A proline in a surface loop sits at the middle of this site on SH3 domain-binding glutamic acid-rich-like protein. Beside it is a histidine, and just before the loop runs a helix crowded with charged side chains. The binder is an antibody Fv, and numbering runs sequentially along each chain. Every structure and outcome here comes from computation, and nothing has been measured.

Target: MSAEIQVYISGSSGSQEIKKKQQRIIMILDGIKCNYSQVDISSDSDAKDKMREIVGDPHALPPQICRGDSYCGNYEAFDEAVESETLKEFLGI

Starting design: VH: QVQLVQSGAEVKKPGASVKVSCKASGYTSTNPNIHWVRQAPGQGLEWMGYIRGYDDEASYHQNFKDRVTMTRDTSISTAYMELSRLRSDDTAVYYCARYRFRKGNISSLAIWGQGTTVTVSS VL: DIVMSQSPSSLSASVGDRVTITCKSSQSLFDSFDKKNWLAWYQQKPGKSPKLLIYWASTRESGVPDRFSGSGSGTDFTLTISSLQPEDFATYYCQQYNEGITFGQGTKLEIK

The two are predicted to dock like this:
């Protein structure tokens, strides 16, 4: 539970770029049967602030991938880990 | 309770370089961006750039871009700003700063170092 | 750079006065994702580091007295001190943090 992968997302984002990134992360994590949860920040400012605290950047936008309170990376880092076949190292699984 | 403690005052000649350190003390569970801001005597605040905490990528204001290097050593929780080819108008107090993190609330630049006076005299 | 223009450059006032300092940005500071204006106010006393007063245009930093308030949106912002105290004589800066960081020129608040 404390080591669970969490994907911070915005369920009501108007940005197609954000939506596509979120969908790809979820599709890939489902495909490898990763145990994870989604954290929707769209109407939860505490969750948004927590995501940005974990990232360390007040401008951080979803999607962001965390393991507990530790930062794994953003979409670009996730995509690089997929392409490099290092996704399990990226997630710490 | 995070504090930023900067290195001591420096006196330099024109053409030299200076490297200012900024050490985080107290507990920190994150790698926040570290910003550098300077203030010449009697003048306002001038942002120089920052180093990103999660990948150590620096972003510089274009007035300093060709003379400044910002780095980190995460093993000792220390950020550095190095300014080269010093001129007399680089005489200033140099600050490091970061945003405060507390349970899901992130401010603007809330935590400032004490400042490092750099004097460039010919 | 987003240019930040403060007014006035200096101001003389007495203890108990209401003081207003304005700040205008060359571009809107409103961010539609967060629905916030990325504008902060700082106080600085001689020989000291700047102290954050207000962020997101109107949110008071912890420990800042409630006589300090921020308002405004888009390009026009105001810092108000409702009843000036002796310790409030300082220089005040606005700061945008929407795209990079830019500070206003400062407003020096002096005792009359």
């Amino acid at each position: 539970m404390s080591a669970e992968i969490q994907v911070y997302i915005s369920g009501s984002s108007g940005s197609q770029e954000i939506k596509k990134k979120q969908q790809r992360i979820i599709m890939i994590l489902d495909g490898i049967k990763c145990n994870y949860s989604q954290v929707d920040i769209s109407s939860d400012s505490d969750a948004k602030d927590k995501m940005r605290e974990i990232v360390g950047d007040p401008h951080a936008l979803p999607p962001q991938i965390c393991r507990g309170d530790s930062y794994c990376g953003n979409y670009e880092a996730f995509d690089e880990a997929v392409e490099s076949e290092t996704l399990k190292e990226f997630l710490g699984i | 309770q995070v504090q930023l403690v900067q290195s001591g005052a420096e006196v330099k000649k024109p053409g030299a370089s200076v490297k200012v350190s900024c050490k985080a003390s107290g507990y920190t569970s994150t790698n926040p961006n570290i910003h550098w801001v300077r203030q010449a005597p009697g003048q306002g605040l001038e942002w120089m750039g920052y180093i990103r905490g999660y990948d150590d990528e620096a972003s510089y204001h274009q007035n300093f871009k060709d003379r400044v290097t910002m780095t980190r050593d995460t093993s000792i929780s220390t950020a550095y700003m190095e300014l080269s080819r010093l001129r007399s108008d680089d005489t200033a107090v140099y600050y490091c700063a970061r945003y405060r993190f507390r349970k899901g609330n992130i401010s603007s630049l809330a935590i400032w170092g004490q400042g490092t006076t750099v004097t460039v005299s010919s | 750079d987003i240019v930040m223009s403060q007014s006035p450059s200096s101001l003389s006032a007495s203890v108990g006065d209401r003081v207003t300092i304005t700040c205008k940005s060359s571009q809107s500071l409103f961010d539609s994702f967060d629905k916030k204006n990325w504008l902060a106010w700082y106080q600085q006393k001689p020989g000291k580091s700047p102290k954050l007063l207000i962020y997101w245009a109107s949110t008071r930093e912890s420990g800042v007295p409630d006589r300090f308030s921020g308002s405004g949106s888009g390009t026009d912002f105001t810092l108000t001190i409702s009843s000036l105290q002796p310790e409030d004589f300082a220089t005040y800066y606005c700061q945008q943090y929407n795209e990079g960081i830019t500070f206003g020129q400062g407003t020096k608040l002096e005792i009359k």

At the start, heavy-chain Tyr99, heavy-chain Ile106 and light-chain Trp38 gather around that proline, target Pro58. Each step mutates the best design so far and is judged against it.

What happens with isoleucine in place of heavy-chain Lys103 and leucine in place of light-chain Asn98? The lysine, in CDR-H3, has no lasting contact with the target, and the asparagine only brushes target His59.

Result: The variant is a better predicted binder, and both mutations carry forward. Ile103 lies against Asp46, Asp49 and Lys50 of the target helix, Leu98 still only brushes His59, and heavy-chain Ile106 loses its contact with target Arg52. Even charged residues offer carbon surfaces, so the new packing is a plausible source of the gain, though neither mutation is tested alone.

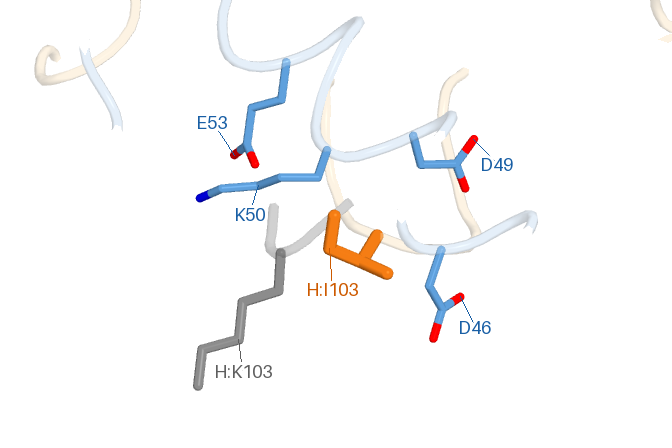
Isoleucine in place of heavy-chain Lys103 near target Asp46, Asp49, Lys50 and Glu53, with the old side chain gray, the new one orange and target residues blue. The close-ups each come from a single predicted structure, whose polar contacts are dashed; only those that persist from model to model count as bonds in the text.

How about lysine in place of heavy-chain Tyr54 and serine in place of light-chain Asp34? The tyrosine, in CDR-H2, rests on target Val55 and Tyr71, while the aspartate, in CDR-L1, forms salt bridges with target Lys48 and Arg52.

Result: This is a far poorer predicted binder and is set aside. No reliable complex emerges. Putting a charge on a hydrophobic patch and removing the partner of two basic residues could each be costly.

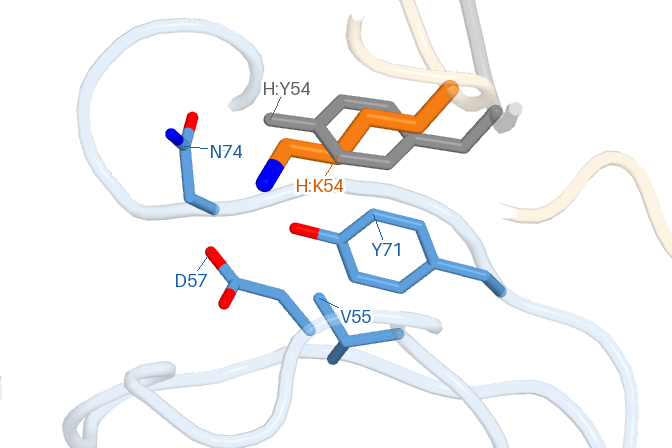
Lysine in place of heavy-chain Tyr54, with target Val55, Asp57, Tyr71 and Asn74.

What does glycine in place of heavy-chain Arg102 do? This CDR-H3 arginine merely grazes target Asp49.

Result: It makes a much poorer predicted binder, which cannot be placed on the target with confidence, so the arginine stays. So slight a contact does not explain the loss. Glycine allows the backbone unusual freedom and may loosen the loop that positions its neighbours.

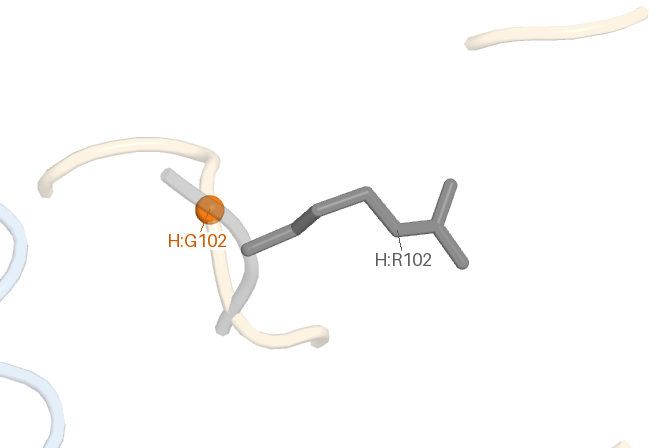
Glycine in place of heavy-chain Arg102, laid onto the earlier design's pose, with no target residue near enough to draw.

What follows from asparagine in place of heavy-chain Ser29, leucine in place of heavy-chain Asn33, and phenylalanine in place of both heavy-chain Tyr54 and light-chain Leu39? Asn33 shares a backbone-to-backbone hydrogen bond with target Gly56, and Tyr54 rests on target Val55 and Tyr71. The other two make no consistent contact.

Result: A better predicted binder emerges, and all four mutations are kept. Leu33 preserves the hydrogen bond, which does not involve its side chain, and adds packing against target Asp57. Phe54 touches the same residues as the tyrosine, suggesting that the hydroxyl is dispensable. Asn29 and Phe39 gain no regular contact. The added packing may help, but the credit belongs to the group.

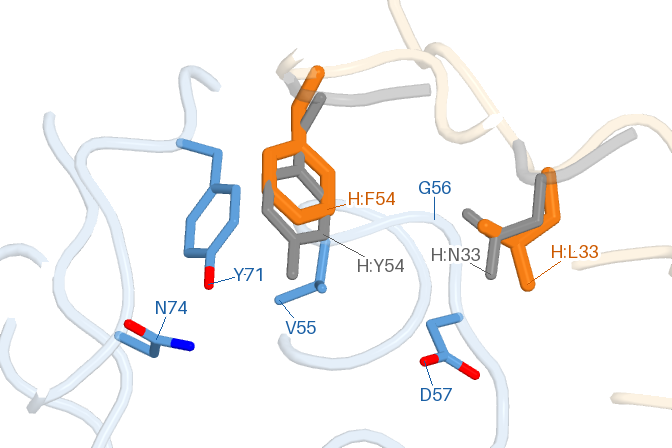
Phenylalanine in place of heavy-chain Tyr54 and leucine in place of heavy-chain Asn33, with target Val55, Gly56, Asp57 and Tyr71.

How does isoleucine in place of heavy-chain Phe101 fare? The ring sits where the target's helix runs into its loop, against Arg52, Glu53, Gly56, Asp57 and Pro58.

Result: The design is a better predicted binder, and Ile101 carries forward. It touches the same residues, while heavy-chain Tyr99 now also reaches target His59. A smaller, branched hydrophobic side chain probably fits this corner more comfortably and lets its neighbours settle closer.

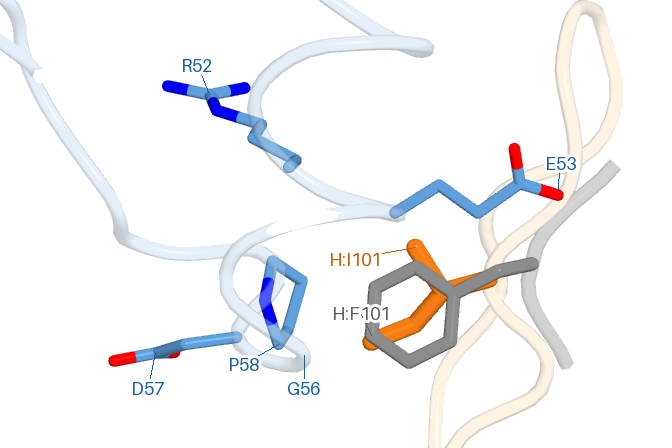
Isoleucine in place of heavy-chain Phe101, with target Arg52, Glu53, Gly56, Asp57 and Pro58.

What if the heavy chain takes asparagine in place of both Pro32 and Tyr99 and methionine in place of Ile101, with glutamine in place of light-chain Asp34? Pro32 skims target Gly56, and Tyr99 covers target Pro58 and His59. Ile101 fills the corner between helix and loop, and Asp34 pairs with target Lys48 and Arg52.

Result: The combination is a far poorer predicted binder, with no dependable pose, and is dropped. It alters ring packing, shape and charge pairing at once, so the cause cannot be singled out.

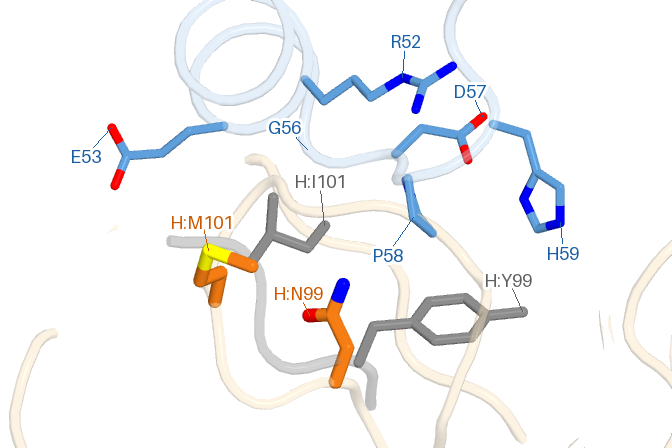
Methionine in place of heavy-chain Ile101 and asparagine in place of heavy-chain Tyr99, laid onto the earlier pose near target Arg52, Glu53, Pro58 and His59.

What comes of serine in place of heavy-chain Arg102 and lysine in place of heavy-chain Gly104? The arginine lightly touches target Asp49 and Glu53, and the glycine's backbone hydrogen bonds to Asp49.

Result: The pair gives a much poorer predicted binder and is not kept. Ser102 retains the light contacts, while Lys104 keeps the hydrogen bond and adds packing and a salt bridge with target Asp46. These contacts do not account for the decline.

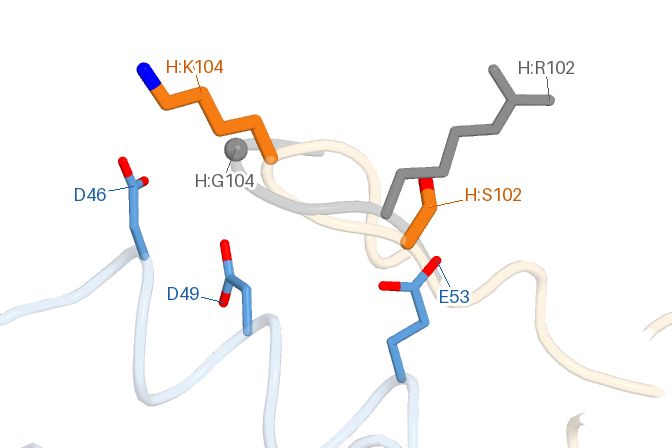
Lysine in place of heavy-chain Gly104 and serine in place of heavy-chain Arg102, with target Asp46, Asp49 and Glu53.

What does lysine in place of heavy-chain Gly104 do alone? Again, the glycine's contact is its backbone hydrogen bond to target Asp49.

Result: This is a poorer predicted binder, so the glycine remains. The hydrogen bond survives and the lysine again packs and pairs with target Asp46, but heavy-chain Tyr99 loses target His59. A side chain here may shift the loop, and a new salt bridge is no guarantee of a gain.

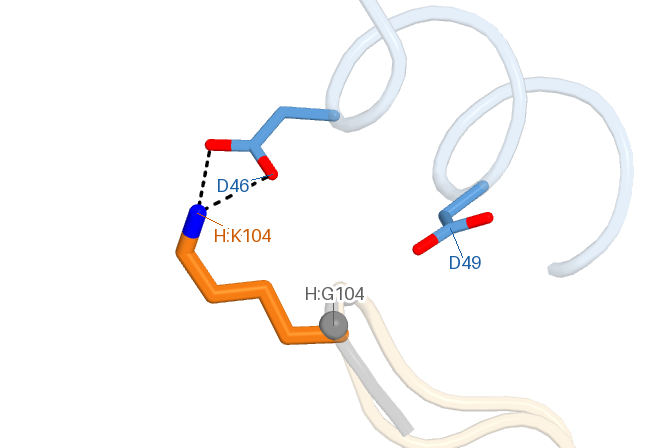
Lysine in place of heavy-chain Gly104, with target Asp46 and Asp49.

How about valine in place of heavy-chain Tyr99, together with serine in place of heavy-chain Arg102? The tyrosine lies on target Pro58 and His59, and the arginine grazes target Asp49 and Glu53.

Result: The variant is a far poorer predicted binder and is discarded. Val99 reaches Pro58 but not His59, while Ser102 grazes the same residues as before. Valine seems too short to stand in for the ring, though this step alone cannot separate the mutations.

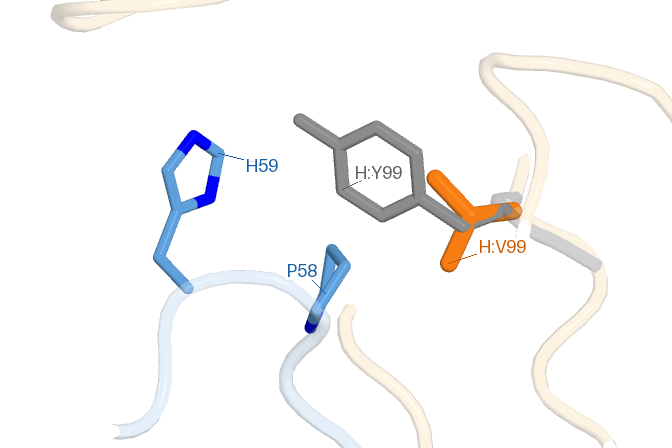
Valine in place of heavy-chain Tyr99, with target Pro58 and His59.

What about serine in place of heavy-chain Arg102 by itself? The contacts at stake are the faint ones with target Asp49 and Glu53.

Result: It is about an equally good predicted binder, and the best design so far keeps its arginine. The faint contacts persist. The long, charged side chain thus appears unnecessary, which supports flexibility as the trouble with glycine here and points to Val99 as the main cost in the previous step.

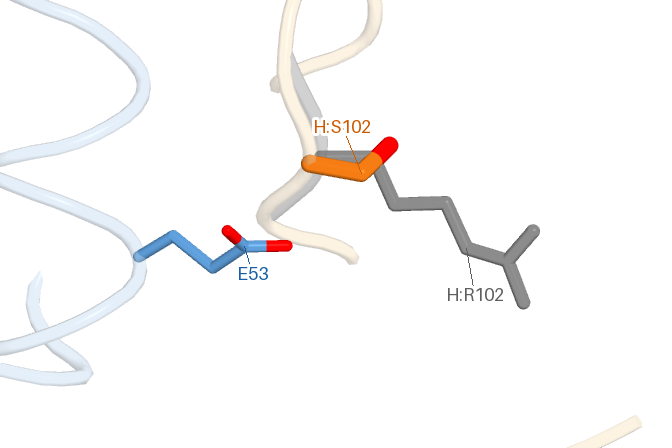
Serine in place of heavy-chain Arg102, with target Glu53.

What happens with phenylalanine in place of heavy-chain Tyr99, tyrosine in place of heavy-chain Ile103, tryptophan in place of light-chain Phe33 and phenylalanine in place of light-chain Leu98? On the target, Tyr99 covers Pro58 and His59, Ile103 meets Asp46, Asp49 and Lys50, Phe33 nestles against Ile41, Leu61 and Pro62, and Leu98 brushes His59.

Result: A much poorer predicted binder follows, without a trustworthy pose, and none of the mutations is kept. Three of them add bulk, so crowding is a reasonable guess.

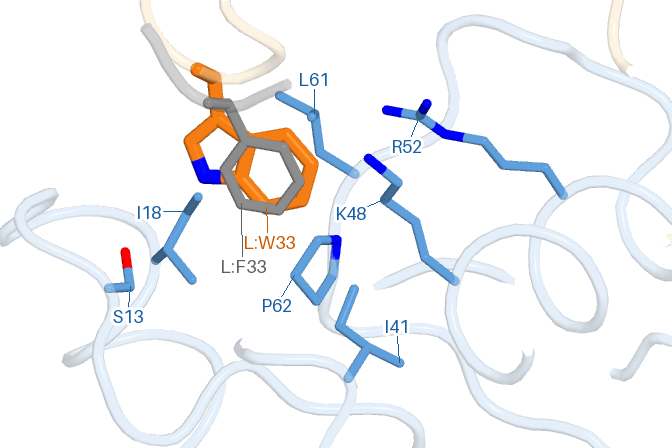
Tryptophan in place of light-chain Phe33, with target residues including Ile41, Lys48, Arg52, Leu61 and Pro62.

How does lysine in place of heavy-chain Gly104 fare alongside aspartate in place of light-chain Asn37? The glycine hydrogen bonds to target Asp49, while the asparagine has no persistent target contact.

Result: The design is a comparable predicted binder and does not displace the best design so far. Lys104 again keeps the backbone bond and adds packing and a salt bridge with target Asp46, while Asp37 makes no regular contact. Since the lysine alone is a setback, the aspartate may compensate indirectly, but the contacts do not show how.

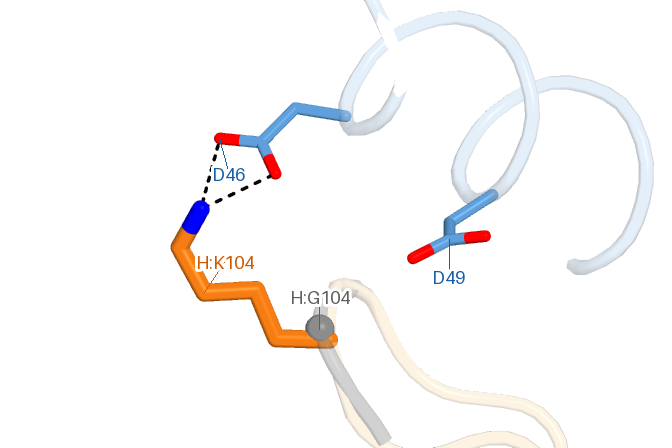
Lysine in place of heavy-chain Gly104, beside target Asp46 and Asp49.

What if the heavy chain takes isoleucine in place of Pro32, phenylalanine in place of Leu33 and alanine in place of Gly104, with leucine in place of light-chain Phe33? The first three respectively skim target Gly56, rest on target Asp57 and hydrogen bond to target Asp49. The light-chain ring sits on target Ile41, Leu61 and Pro62.

Result: This is a far poorer predicted binder, with no convincing complex, and it is left behind. Replacing proline and glycine could reshape two loops, and leucine may cover the hydrophobic patch less well, but these effects cannot be told apart.

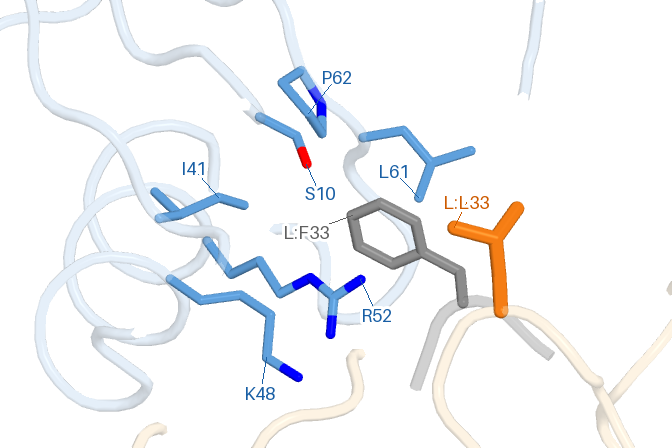
Leucine in place of light-chain Phe33, laid onto the earlier pose near target Ser10, Ile41, Leu61 and Pro62.

What does asparagine in place of heavy-chain Ile101 do? The isoleucine is tucked against target Arg52, Glu53, Gly56, Asp57 and Pro58.

Result: This one mutation yields a much poorer predicted binder with no reliable pose, so Ile101 stays. Both phenylalanine and isoleucine support a modelled complex, which suggests that this corner needs nonpolar packing despite the charges around it.

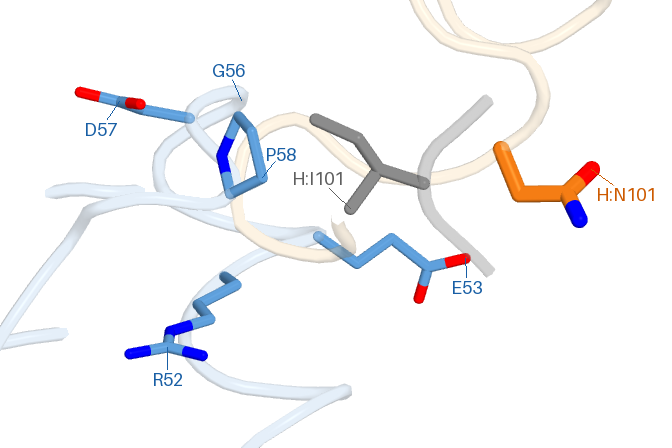
Asparagine in place of heavy-chain Ile101, laid onto the earlier pose with target Arg52, Glu53, Gly56, Asp57 and Pro58.

What follows from isoleucine in place of heavy-chain Tyr99, methionine in place of heavy-chain Gly104, glycine in place of light-chain Asp34 and lysine in place of light-chain Leu98? On the target, Tyr99 covers Pro58 and His59, Gly104 bonds to Asp49, Asp34 pairs with Lys48 and Arg52, and Leu98 brushes His59.

Result: The set makes a far poorer predicted binder, whose placement is uncertain, and is dropped. Losing the ring and the salt bridges are likely causes, though neither is isolated.

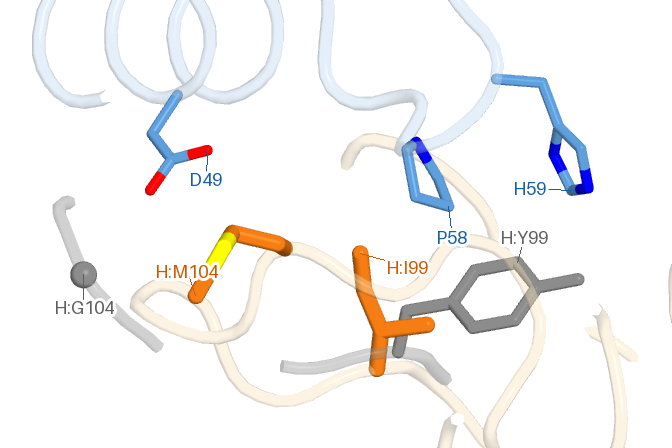
Methionine in place of heavy-chain Gly104 and isoleucine in place of heavy-chain Tyr99, laid onto the earlier pose with target Asp49, Pro58 and His59.

How does histidine in place of light-chain Phe33 fare? The phenylalanine, in CDR-L1, lies against target Ile41, Leu61 and Pro62.

Result: The variant is a much poorer predicted binder, and the phenylalanine stays. The histidine leaves that patch and only grazes target Lys48 and Arg52. Elsewhere, heavy-chain Tyr99 loses target His59 and heavy-chain Phe54 gains target Cys72. A smaller, polar ring probably suits the hydrophobic patch badly, allowing the whole binder to shift.

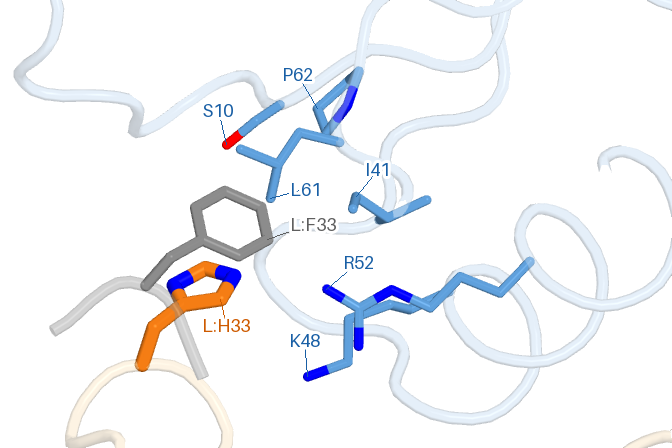
Histidine in place of light-chain Phe33, with target Ile41, Lys48, Arg52, Leu61 and Pro62.

The best design overall comes from the fifth step. It is a far better predicted binder than the start, with a confidently modelled interface, and carries heavy-chain Asn29, Leu33, Phe54, Ile101 and Ile103 with light-chain Phe39 and Leu98.

Final design: VH: QVQLVQSGAEVKKPGASVKVSCKASGYTNTNPLIHWVRQAPGQGLEWMGYIRGFDDEASYHQNFKDRVTMTRDTSISTAYMELSRLRSDDTAVYYCARYRIRIGNISSLAIWGQGTTVTVSS VL: DIVMSQSPSSLSASVGDRVTITCKSSQSLFDSFDKKNWFAWYQQKPGKSPKLLIYWASTRESGVPDRFSGSGSGTDFTLTISSLQPEDFATYYCQQYLEGITFGQGTKLEIK

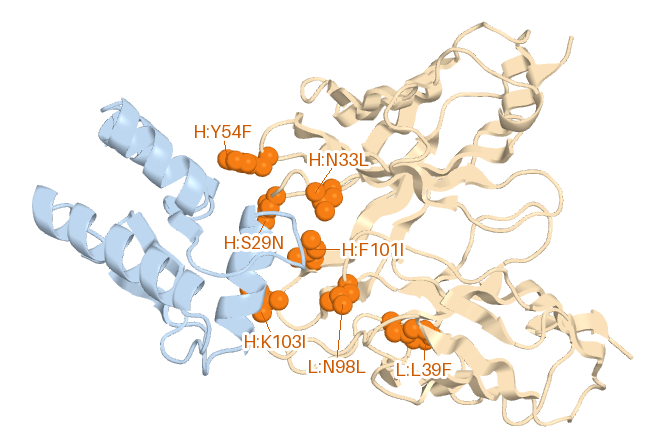
The whole final complex, with the target pale blue, the binder pale orange and side chains that differ from the start as orange spheres.

For this target, the predictions favor nonpolar packing across a highly charged site. At heavy-chain position 101, in the corner between helix and loop, they prefer isoleucine to phenylalanine and strongly disfavor asparagine. At light-chain position 33, they much prefer phenylalanine to histidine against target Ile41, Leu61 and Pro62. Both lessons rest on single mutations.

On the less direct evidence of combined mutations, they favor heavy-chain Tyr99 over target Pro58 and His59, and acidic light-chain Asp34 opposite target Lys48 and Arg52. They also favor hydrophobic heavy-chain residues nearby: Ile103 on the target helix, Leu33 on target Asp57 and Phe54 on target Tyr71. Heavy-chain Ile106 and light-chain Trp38 and Tyr97 complete the interface but are never varied.

The predictions argue against polar replacements at the hydrophobic contacts, against enlarging several interface residues at once, and against glycine at heavy-chain position 102, where arginine or serine serves. Heavy-chain position 104 is best left as glycine, since lysine there adds a salt bridge without ever improving predicted binding.